# Shaping a nanobody against a Bacillota acyltransferase

The starting design is a 114-residue nanobody that rests its three CDR loops and part of its framework against loops and strands of an acyltransferase from Bacillota. All structures and binding effects here are model predictions, not experimental findings.

Target (possibly one domain of the enzyme): MLYRNTGLYLDSNQAVIEIGDHTFLNRRSEILCKQNVRIGSHCAISWDVTITDTDYHELEGTETTSPVVIGDHVWIGCRATILKGVTIGPGAVVAAGAVVSKDVPARTLVAGVPAKPIRDNVIWSL

Starting nanobody: QVQLQESGGGLVQAGGSLRLSCAASGSLANAYRMGWYRQAPGKQREFVAISYGDGSMYAGSVKGRFTISRDNAKNTVYLQMNSLEPEDTAVYYCNVRINSDNYWGQGTQVTVSA

Predicted complex (target, then binder):
């Protein structure tokens, strides 16, 4: 389900966005995709979230674009940012306002800028 | 000790098929995300296909032609490559990703002749 003013931006001819069953993106959240972004099933993507697989501009010594993989049953708090190349394991929780530049293990709560692990073995529900 | 063992590369004519295999062992067994990247001469290594959990992801250039599959009992990931084109010529690398760290196989050459 896509709520009001959500944006799915396919910024190349080969860009692919995939979203699993029973996942929602709340108001004003957006996916900026140049290569691949995949979100699993039963995810809660809160409002004003940004998910992007690209920096759009080259920084020497780094990949500019790298796929984003979000597993099943992931909760992304409002105003969080998910950056290029990140894999978020199933059942993970991204706290509100976090900037995720590194992978998040399964069932792990991350928070902050840059996001860091706070708790493991978390359980969340709608 | 070798933790990623690739096989299945070779020379094939356009329109043909190949199947690549990669067995993971040790600390790389049972990784959530395994997959394939490739590198053509003079180009950067590029994403081809990823298996994660019970899902898969494909680069747009190979979608519909390549199929990734995984045998968790054998800790092995496979890439079935159909309808091969000369542009698919590259060294194909097995990849395992754990906590933002990438682990790579030695690579296997795939050559597609016109």
């Amino acid at each position: 389900m896509l709520y009001r003013n959500t944006g799915l931006y396919l910024d190349s001819n080969q860009a692919v966005i995939e979203i699993g069953d029973h996942t929602f993106l709340n108001r004003r959240s957006e996916i900026l995709c140049k290569q691949n972004v995949r979100i699993g099933s039963h995810c809660a993507i809160s409002w004003d979230v940004t998910i992007t697989d690209t920096d759009y501009h080259e920084l020497e010594g780094t990949e500019t674009t790298s796929p984003v993989v979000i597993g099943d049953h992931v909760w992304i708090g409002c105003r969080a940012t998910i950056l290029k190349g990140v894999t978020i394991g199933p059942g993970a929780v991204v706290a509100a306002g976090a900037v995720v530049s590194k992978d998040v293990p399964a069932r792990t709560l991350v928070a902050g800028v840059p996001a860091k692990p706070i708790r493991d073995n978390v359980i969340w529900s709608l | 000790q070798v933790q990623l063992q690739e096989s299945g590369g070779g020379l094939v004519q356009a329109g043909g098929s190949l199947r690549l295999s990669c067995a993971a062992s040790g600390s790389l067994a049972n990784a959530y995300r395994m997959g394939w990247y490739r590198q053509a001469p003079g180009k950067q290594r590029e994403f081809v296909a990823i298996s994660y959990g019970d899902g898969s992801m494909y680069a747009g250039s190979v979608k519909g032609r390549f199929t990734i599959s995984r045998d968790n009992a054998k800790n092995t990931v496979y890439l079935q490559m159909n309808s091969l084109e000369p542009e698919d010529t590259a060294v194909y690398y097995c990849n395992v990703r754990i906590n933002s760290d990438n682990y790579w196989g030695q690579g296997t050459q795939v050559t597609v002749s016109a």

Numbering runs sequentially along each chain, not by an antibody scheme, and residues belong to the nanobody unless labelled as the target's.

In CDR1, Tyr32 lies against target Thr87 and Pro90, and Arg33 hydrogen-bonds to that threonine. Framework Phe47 and CDR2 residues Ile50, Tyr52 and Met57 cover a patch around target Asn36, Arg38, Pro67 and Val69. In CDR3, Arg97 and Ser100 engage target Asp103. Each round modifies the best design so far, called the parent.

## Round 1

Problem: Characterise the effect of p.Tyr52Arg on binding to the target.

Solution: Unfavourable: predicted binding suffers greatly. Tyr52 hydrogen-bonds to target Arg38 and rests against it and target Val69. The variant cannot be placed reliably, so repulsion between the arginines is only a plausible explanation. The parent stays.

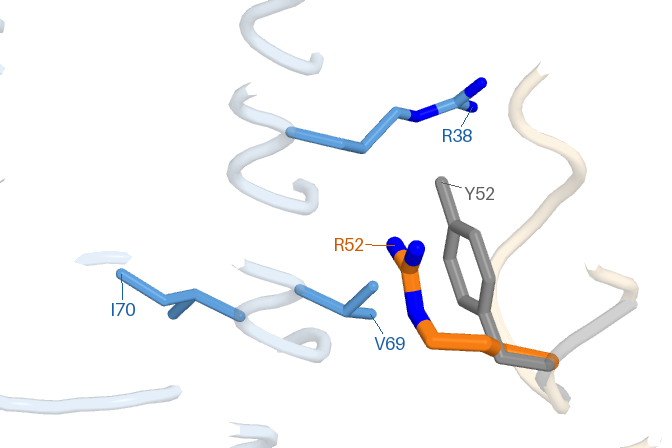
Substitution p.Tyr52Arg, laid onto the parent's pose, with the old side chain gray, the new one orange and target Arg38, Val69 and Ile70 blue. Only one of the repeated predictions is pictured each time, with dashes for its possible hydrogen bonds; the text counts only contacts that most of the models share.

## Round 2

Problem: Comment on whether p.Tyr32Leu favours or disfavours binding.

Solution: It strongly favours predicted binding and is carried forward. Leucine keeps tyrosine's contact with target Thr87 but exchanges target Pro90 for Asp103 and Pro105. Next door, Arg33 gains hydrogen bonds to target Ser66 and the backbone of target Pro67 and Gly85, although Tyr52 loses its bond to target Arg38. The smaller hydrophobic side chain may let CDR1 settle more snugly.

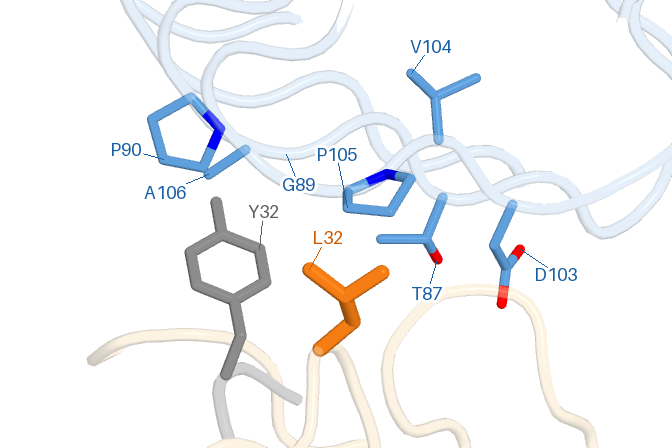
Substitution p.Tyr32Leu with target Thr87, Pro90, Asp103 and Pro105.

## Round 3

Problem: How would p.Ser100Thr change the interaction with the target?

Solution: It is predicted to weaken it, so the parent stays. Ser100 now only grazes target Asp103 and Pro105, and threonine only grazes target Ser101. Such faint contacts do not explain the loss.

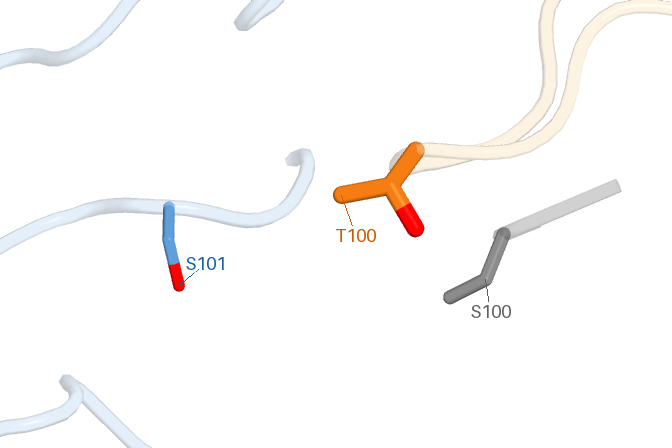
Substitution p.Ser100Thr near target Ser101, with the parent laid onto the new pose.

## Round 4

Problem: Would one anticipate the p.Ser100Trp variant to bind less well than the parent?

Solution: No; better binding is predicted, and it becomes the parent. Where serine hardly reaches the target, tryptophan lies against target Pro105, Thr108 and Pro117. Its broad indole ring probably suits the nonpolar faces of the prolines.

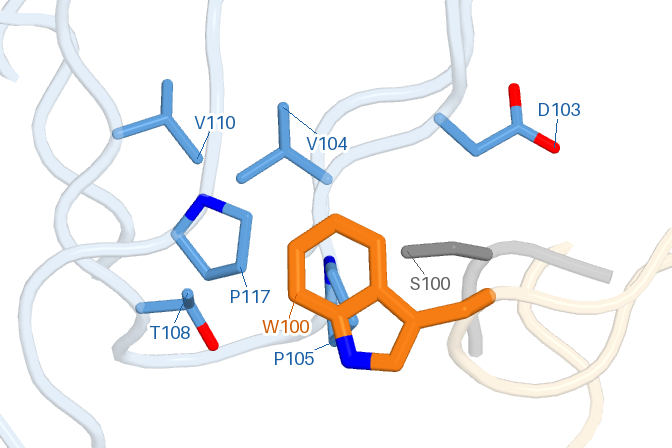
Substitution p.Ser100Trp with target Pro105, Thr108 and Pro117.

## Round 5

Problem: The p.Leu32Gly + p.Asp54Glu variant and the parent bind about equally. True or false?

Solution: False; the variant is predicted to bind worse and is dropped. Glycine gives up leucine's contact with target Pro105, and Trp100 leaves target Thr108. Glu54 reaches target Pro90, whereas Asp54 has no lasting partner. Lost leucine packing may be responsible, but the substitutions are not separated.

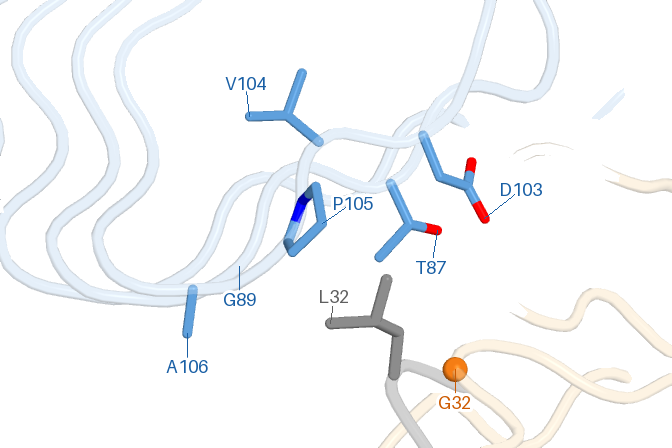
Substitution p.Leu32Gly with target Thr87, Asp103 and Pro105.

## Round 6

Problem: Characterise the effect of p.Tyr58Lys on binding.

Solution: Neutral: predicted binding is essentially unaltered, and the parent stays. Either residue at this CDR2 position merely brushes target Asn36, suggesting that the side chain contributes little.

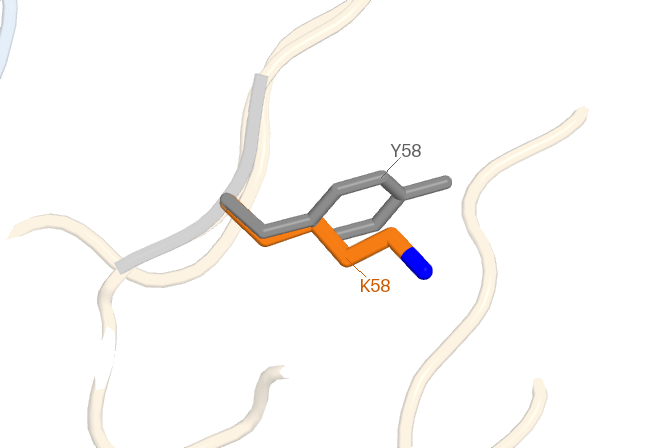
Substitution p.Tyr58Lys, with no target residue close enough to draw.

## Round 7

Problem: Comment on whether p.Leu32Phe + p.Arg33Tyr favours or disfavours binding.

Solution: It heavily disfavours predicted binding and is dropped. In the parent, Leu32 meets target Pro105, while Arg33 hydrogen-bonds to target Thr87 and the backbone of target Pro67 and Gly85. Tyrosine probably cannot reproduce that network, but the variant has no dependable pose, and neither substitution can be singled out.

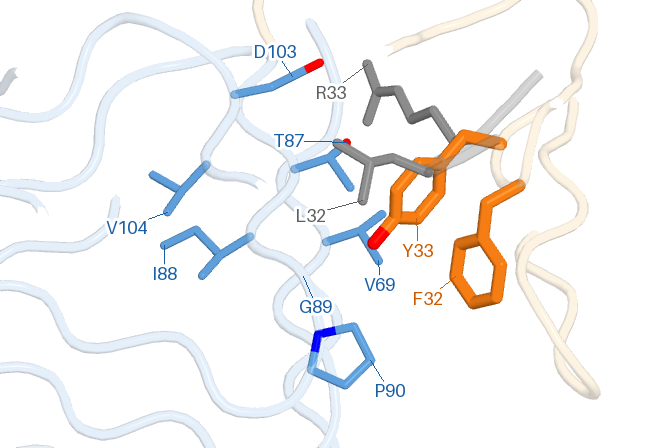
Substitutions p.Leu32Phe + p.Arg33Tyr with target Val69, Thr87, Pro90 and Asp103.

## Round 8

Problem: How would p.Asp54Arg change the interaction?

Solution: As modelled, it likely wouldn't change it, and the parent stays. Neither side chain holds a lasting target contact from this CDR2 position, which may be why even a charge reversal is tolerated.

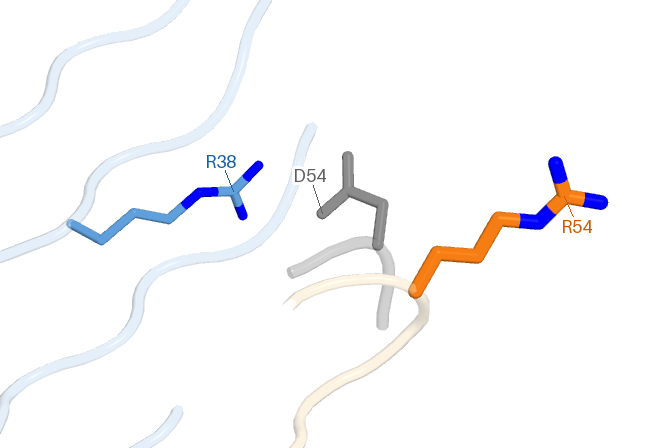
Substitution p.Asp54Arg with target Arg38.

## Round 9

Problem: Would one anticipate the p.Arg33Lys variant to bind less well than the parent?

Solution: Yes, much weaker binding is predicted, so arginine stays. Lysine keeps the hydrogen bonds to target Gly85 and Thr87 and adds a salt bridge to target Asp103, but loses the bond to the backbone of target Pro67. Positive charge alone seems insufficient; arginine's longer reach and forked, hydrogen-donating tip may matter.

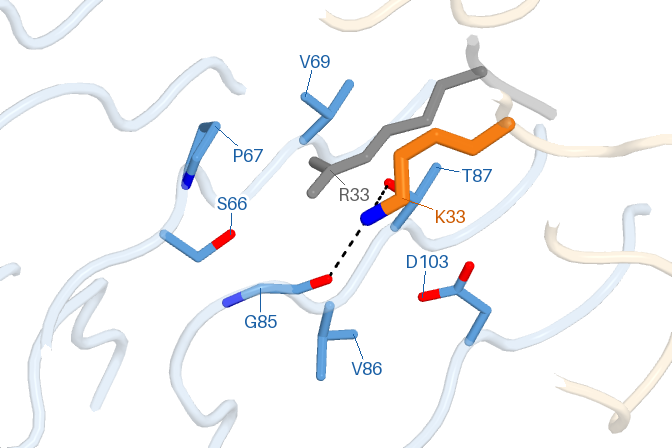
Substitution p.Arg33Lys with target Pro67, Gly85, Thr87 and Asp103.

## Round 10

Problem: The p.Ile50Tyr variant and the parent bind about equally. True or false?

Solution: False; the variant is predicted to bind far worse and is dropped. Tyrosine retains isoleucine's contact with target Pro67, reaches target Val69 and hydrogen-bonds to target Asn36. However, Tyr52 parts from target Arg38, Tyr37 from target Glu63 and Arg33 from target Gly85. The bulky ring may unsettle the surrounding interface.

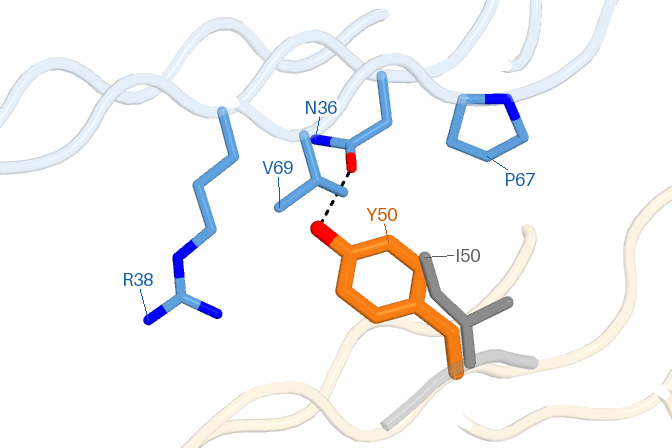
Substitution p.Ile50Tyr with target Asn36, Arg38, Pro67 and Val69.

## Round 11

Problem: Characterise the effect of p.Arg33Phe + p.Tyr52Arg on binding.

Solution: Unfavourable: predicted binding suffers severely, and the parent stays. The nanobody shifts, with Phe33 lying against target Asn36 and Pro67, stripped of arginine's hydrogen bonds. Residue 52 leaves target Arg38 and Val69 to bond with target Asn36 and the backbone of target Gln14 and Gln35. These new contacts apparently cannot replace the old arrangement.

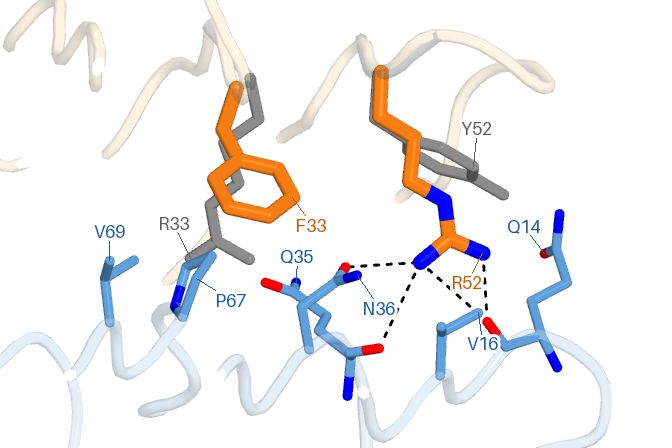
Substitutions p.Arg33Phe + p.Tyr52Arg near target Gln14, Gln35, Asn36 and Pro67, with the parent laid onto the new pose.

## Round 12

Problem: Comment on whether p.Met57Ser + p.Asn99Ser favours or disfavours binding.

Solution: It strongly disfavours predicted binding and is dropped. Methionine's packing against target Asn36 and Pro67 gives way to a hydrogen bond with that asparagine. Residue 99, in CDR3, skims target Asp103 and Pro105 either way. Losing methionine therefore seems the likelier cause, though it is not tested alone.

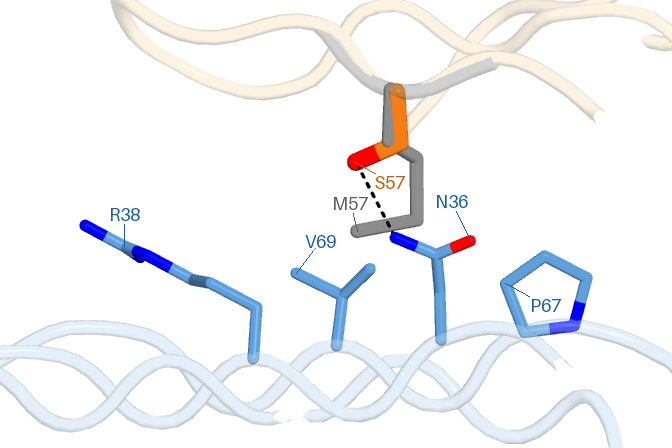
Substitution p.Met57Ser with target Asn36, Arg38, Pro67 and Val69.

## Round 13

Problem: How would p.Ile50Ala + p.Tyr58Ser change the interaction?

Solution: It is predicted to strengthen it, and both substitutions enter the parent. Alanine gives up isoleucine's contact with target Pro67, while residue 58 still only brushes target Asn36. Elsewhere, Phe47 gains packing with target Gln35, Met57 reaches target Val69, and Gln44 bonds to the backbone of target Thr64, although Arg33 loses its bond to target Gly85. Less bulk may let neighbours settle closer, but the credit belongs to the pair.

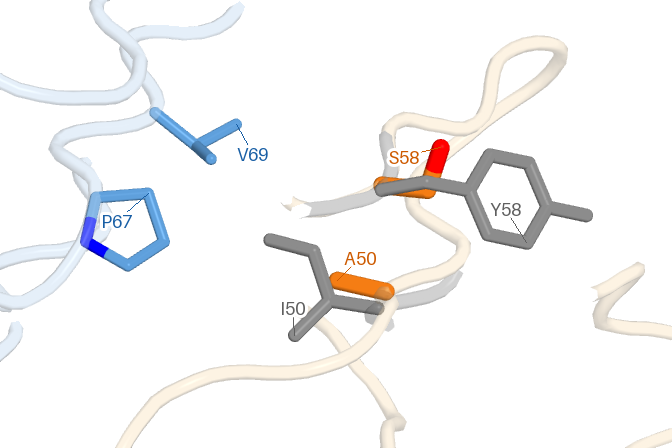
Substitutions p.Ile50Ala + p.Tyr58Ser with target Pro67 and Val69.

## Round 14

Problem: Would one anticipate the p.Leu32Phe + p.Tyr52Asp variant to bind less well than the parent?

Solution: Yes, far weaker binding is predicted, and the parent stays. Residue 32 moves from target Pro105 to Thr87 and Asp103. Asp52 forms a salt bridge with target Arg38 but forfeits tyrosine's packing there and on target Val69. Pairing charges apparently cannot offset the combined changes, either of which could be costly.

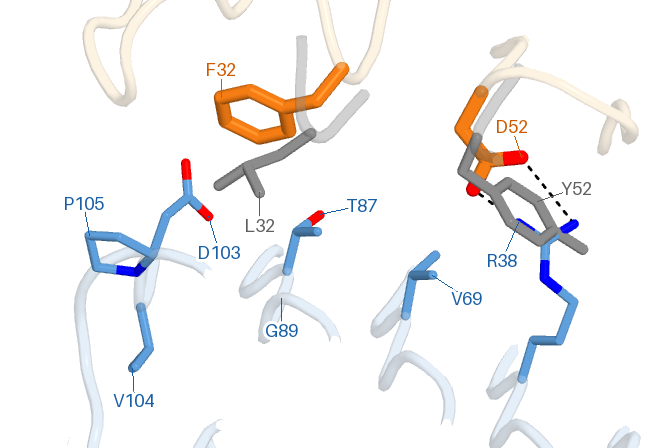
Substitutions p.Leu32Phe + p.Tyr52Asp with target Arg38, Val69, Thr87, Asp103 and Pro105.

## Round 15

Problem: The p.Leu32Val variant and the parent bind about equally. True or false?

Solution: False; the variant is predicted to bind much worse, so leucine stays. Valine loses the contact with target Pro105 and only skims target Thr87 and Asp103, while Arg33 stops packing against that threonine. Though also hydrophobic, valine is probably too short.

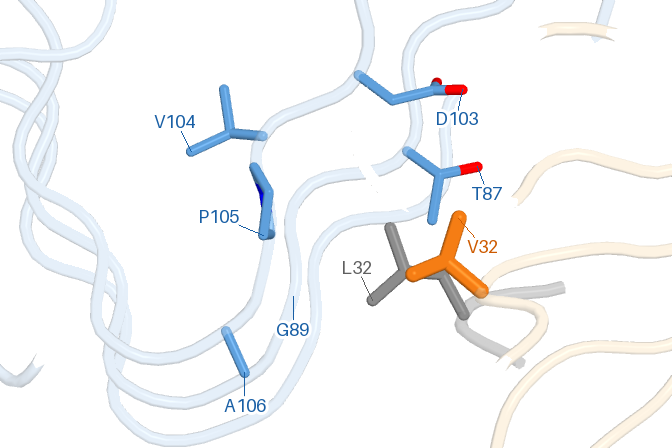
Substitution p.Leu32Val with target Thr87, Asp103 and Pro105.

## Round 16

Problem: Characterise the effect of p.Arg97Ser on binding.

Solution: Neutral: predicted binding is about the same, and the parent stays. Arginine's salt bridge to target Asp103 and bond to the backbone of target Gly85 give way to a serine hydrogen bond with that aspartate. Arg33 takes over the salt bridge, perhaps compensating, although it loses its bond to target Pro67 and its packing against target Thr87.

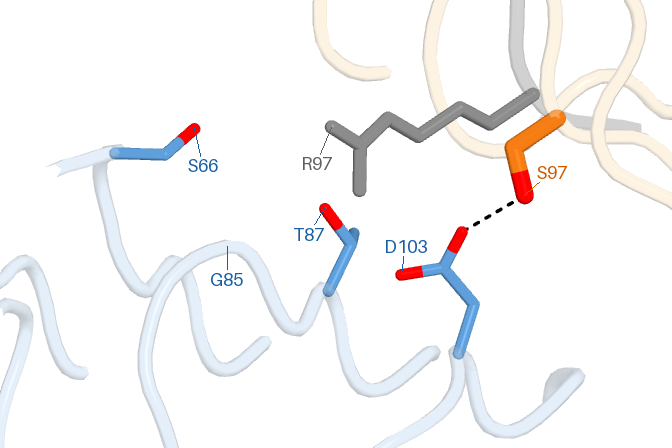
Substitution p.Arg97Ser with target Gly85, Thr87 and Asp103.

## Round 17

Problem: Comment on whether p.Asn99Asp favours or disfavours binding.

Solution: It is predicted to do neither, so the parent stays. Both residues only graze target Asp103 and Pro105, probably too lightly for the added negative charge to matter.

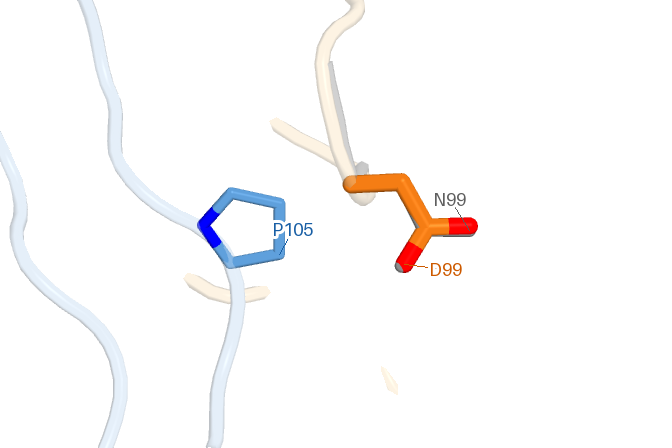
Substitution p.Asn99Asp with target Pro105.

## Round 18

Problem: How would p.Ala59Tyr change the interaction?

Solution: It is predicted to weaken it greatly, so alanine stays. Ala59, in CDR2, brushes target Gln35 and Asn36, and tyrosine brushes only the glutamine. Farther away, Arg33 loses its hydrogen bonds to target Pro67 and Thr87. Local contacts explain little, but the added bulk may alter how the nanobody sits.

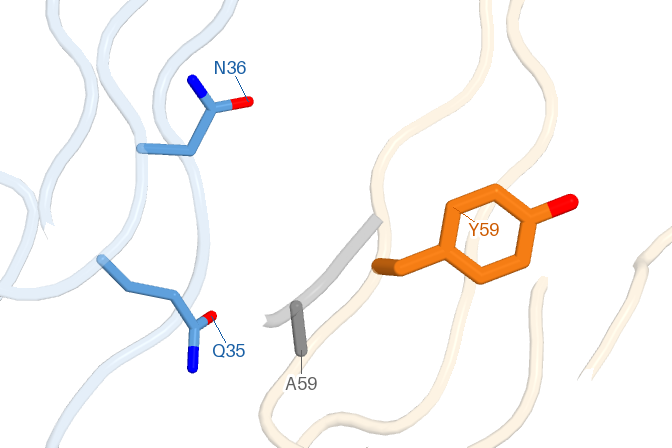
Substitution p.Ala59Tyr with target Gln35 and Asn36.

## Round 19

Problem: Would one anticipate the p.Leu32Asn variant to bind less well than the parent?

Solution: Yes, much weaker binding is predicted, and leucine stays. Asparagine loses target Pro105 and hardly reaches target Thr87; Arg33 also loses packing against that threonine, and Trp100 against target Thr108. Asparagine is close to leucine in size, so nonpolar character appears to matter too.

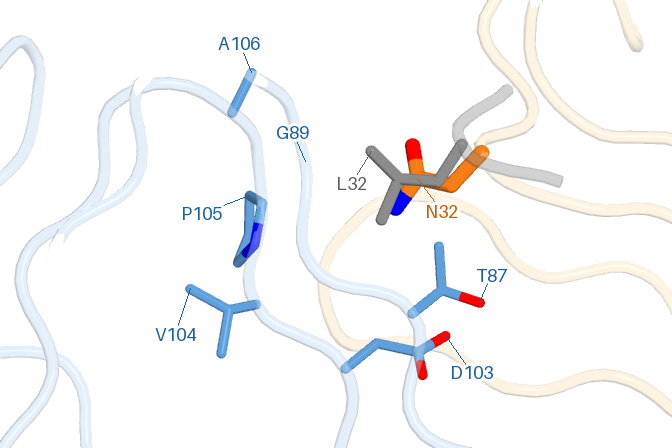
Substitution p.Leu32Asn with target Thr87, Asp103 and Pro105.

## What this target wants from a binder

The best design comes from round 13. It carries p.Tyr32Leu + p.Ile50Ala + p.Tyr58Ser + p.Ser100Trp and is predicted to bind far better than the start, with a confidently modelled interface.

Final nanobody: QVQLQESGGGLVQAGGSLRLSCAASGSLANALRMGWYRQAPGKQREFVAASYGDGSMSAGSVKGRFTISRDNAKNTVYLQMNSLEPEDTAVYYCNVRINWDNYWGQGTQVTVSA

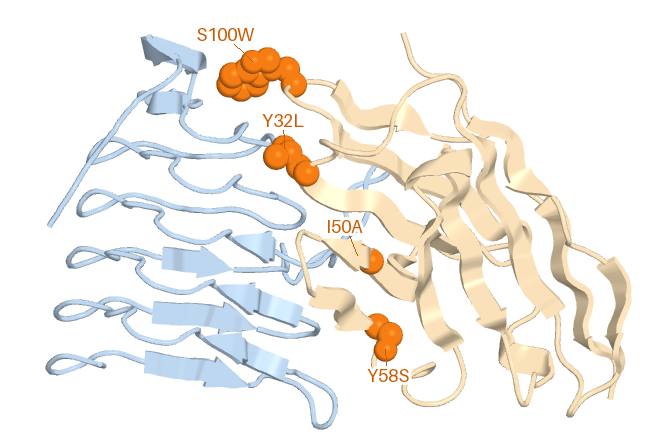
The final complex, with the target pale blue, the nanobody pale orange and side chains that differ from the start as orange spheres.

The predictions favour nonpolar packing around target Pro105, supplied by leucine at 32 and by tryptophan at 100, which extends to target Thr108 and Pro117. At 33 they favour arginine, even over lysine, hydrogen-bonded to target Thr87 and the backbone of target Pro67.

They also favour keeping aromatic Tyr52 against target Arg38 and Val69 and, on evidence from paired substitutions, a long hydrophobic Met57 over target Pro67 with small residues at 50 and 58. Framework Tyr37, Gln44, Arg45 and Phe47 extend the interface, including a salt bridge from Arg45 to target Glu63, but are never varied. Positions 54, 58, 97 and 99 tolerate the single substitutions tried.

The predictions argue against tyrosine at 50 or 59, threonine at 100, a charge at 52, and shorter, polar or aromatic residues at 32. On this surface, a new hydrogen bond or salt bridge is not expected to pay for a poorer overall fit.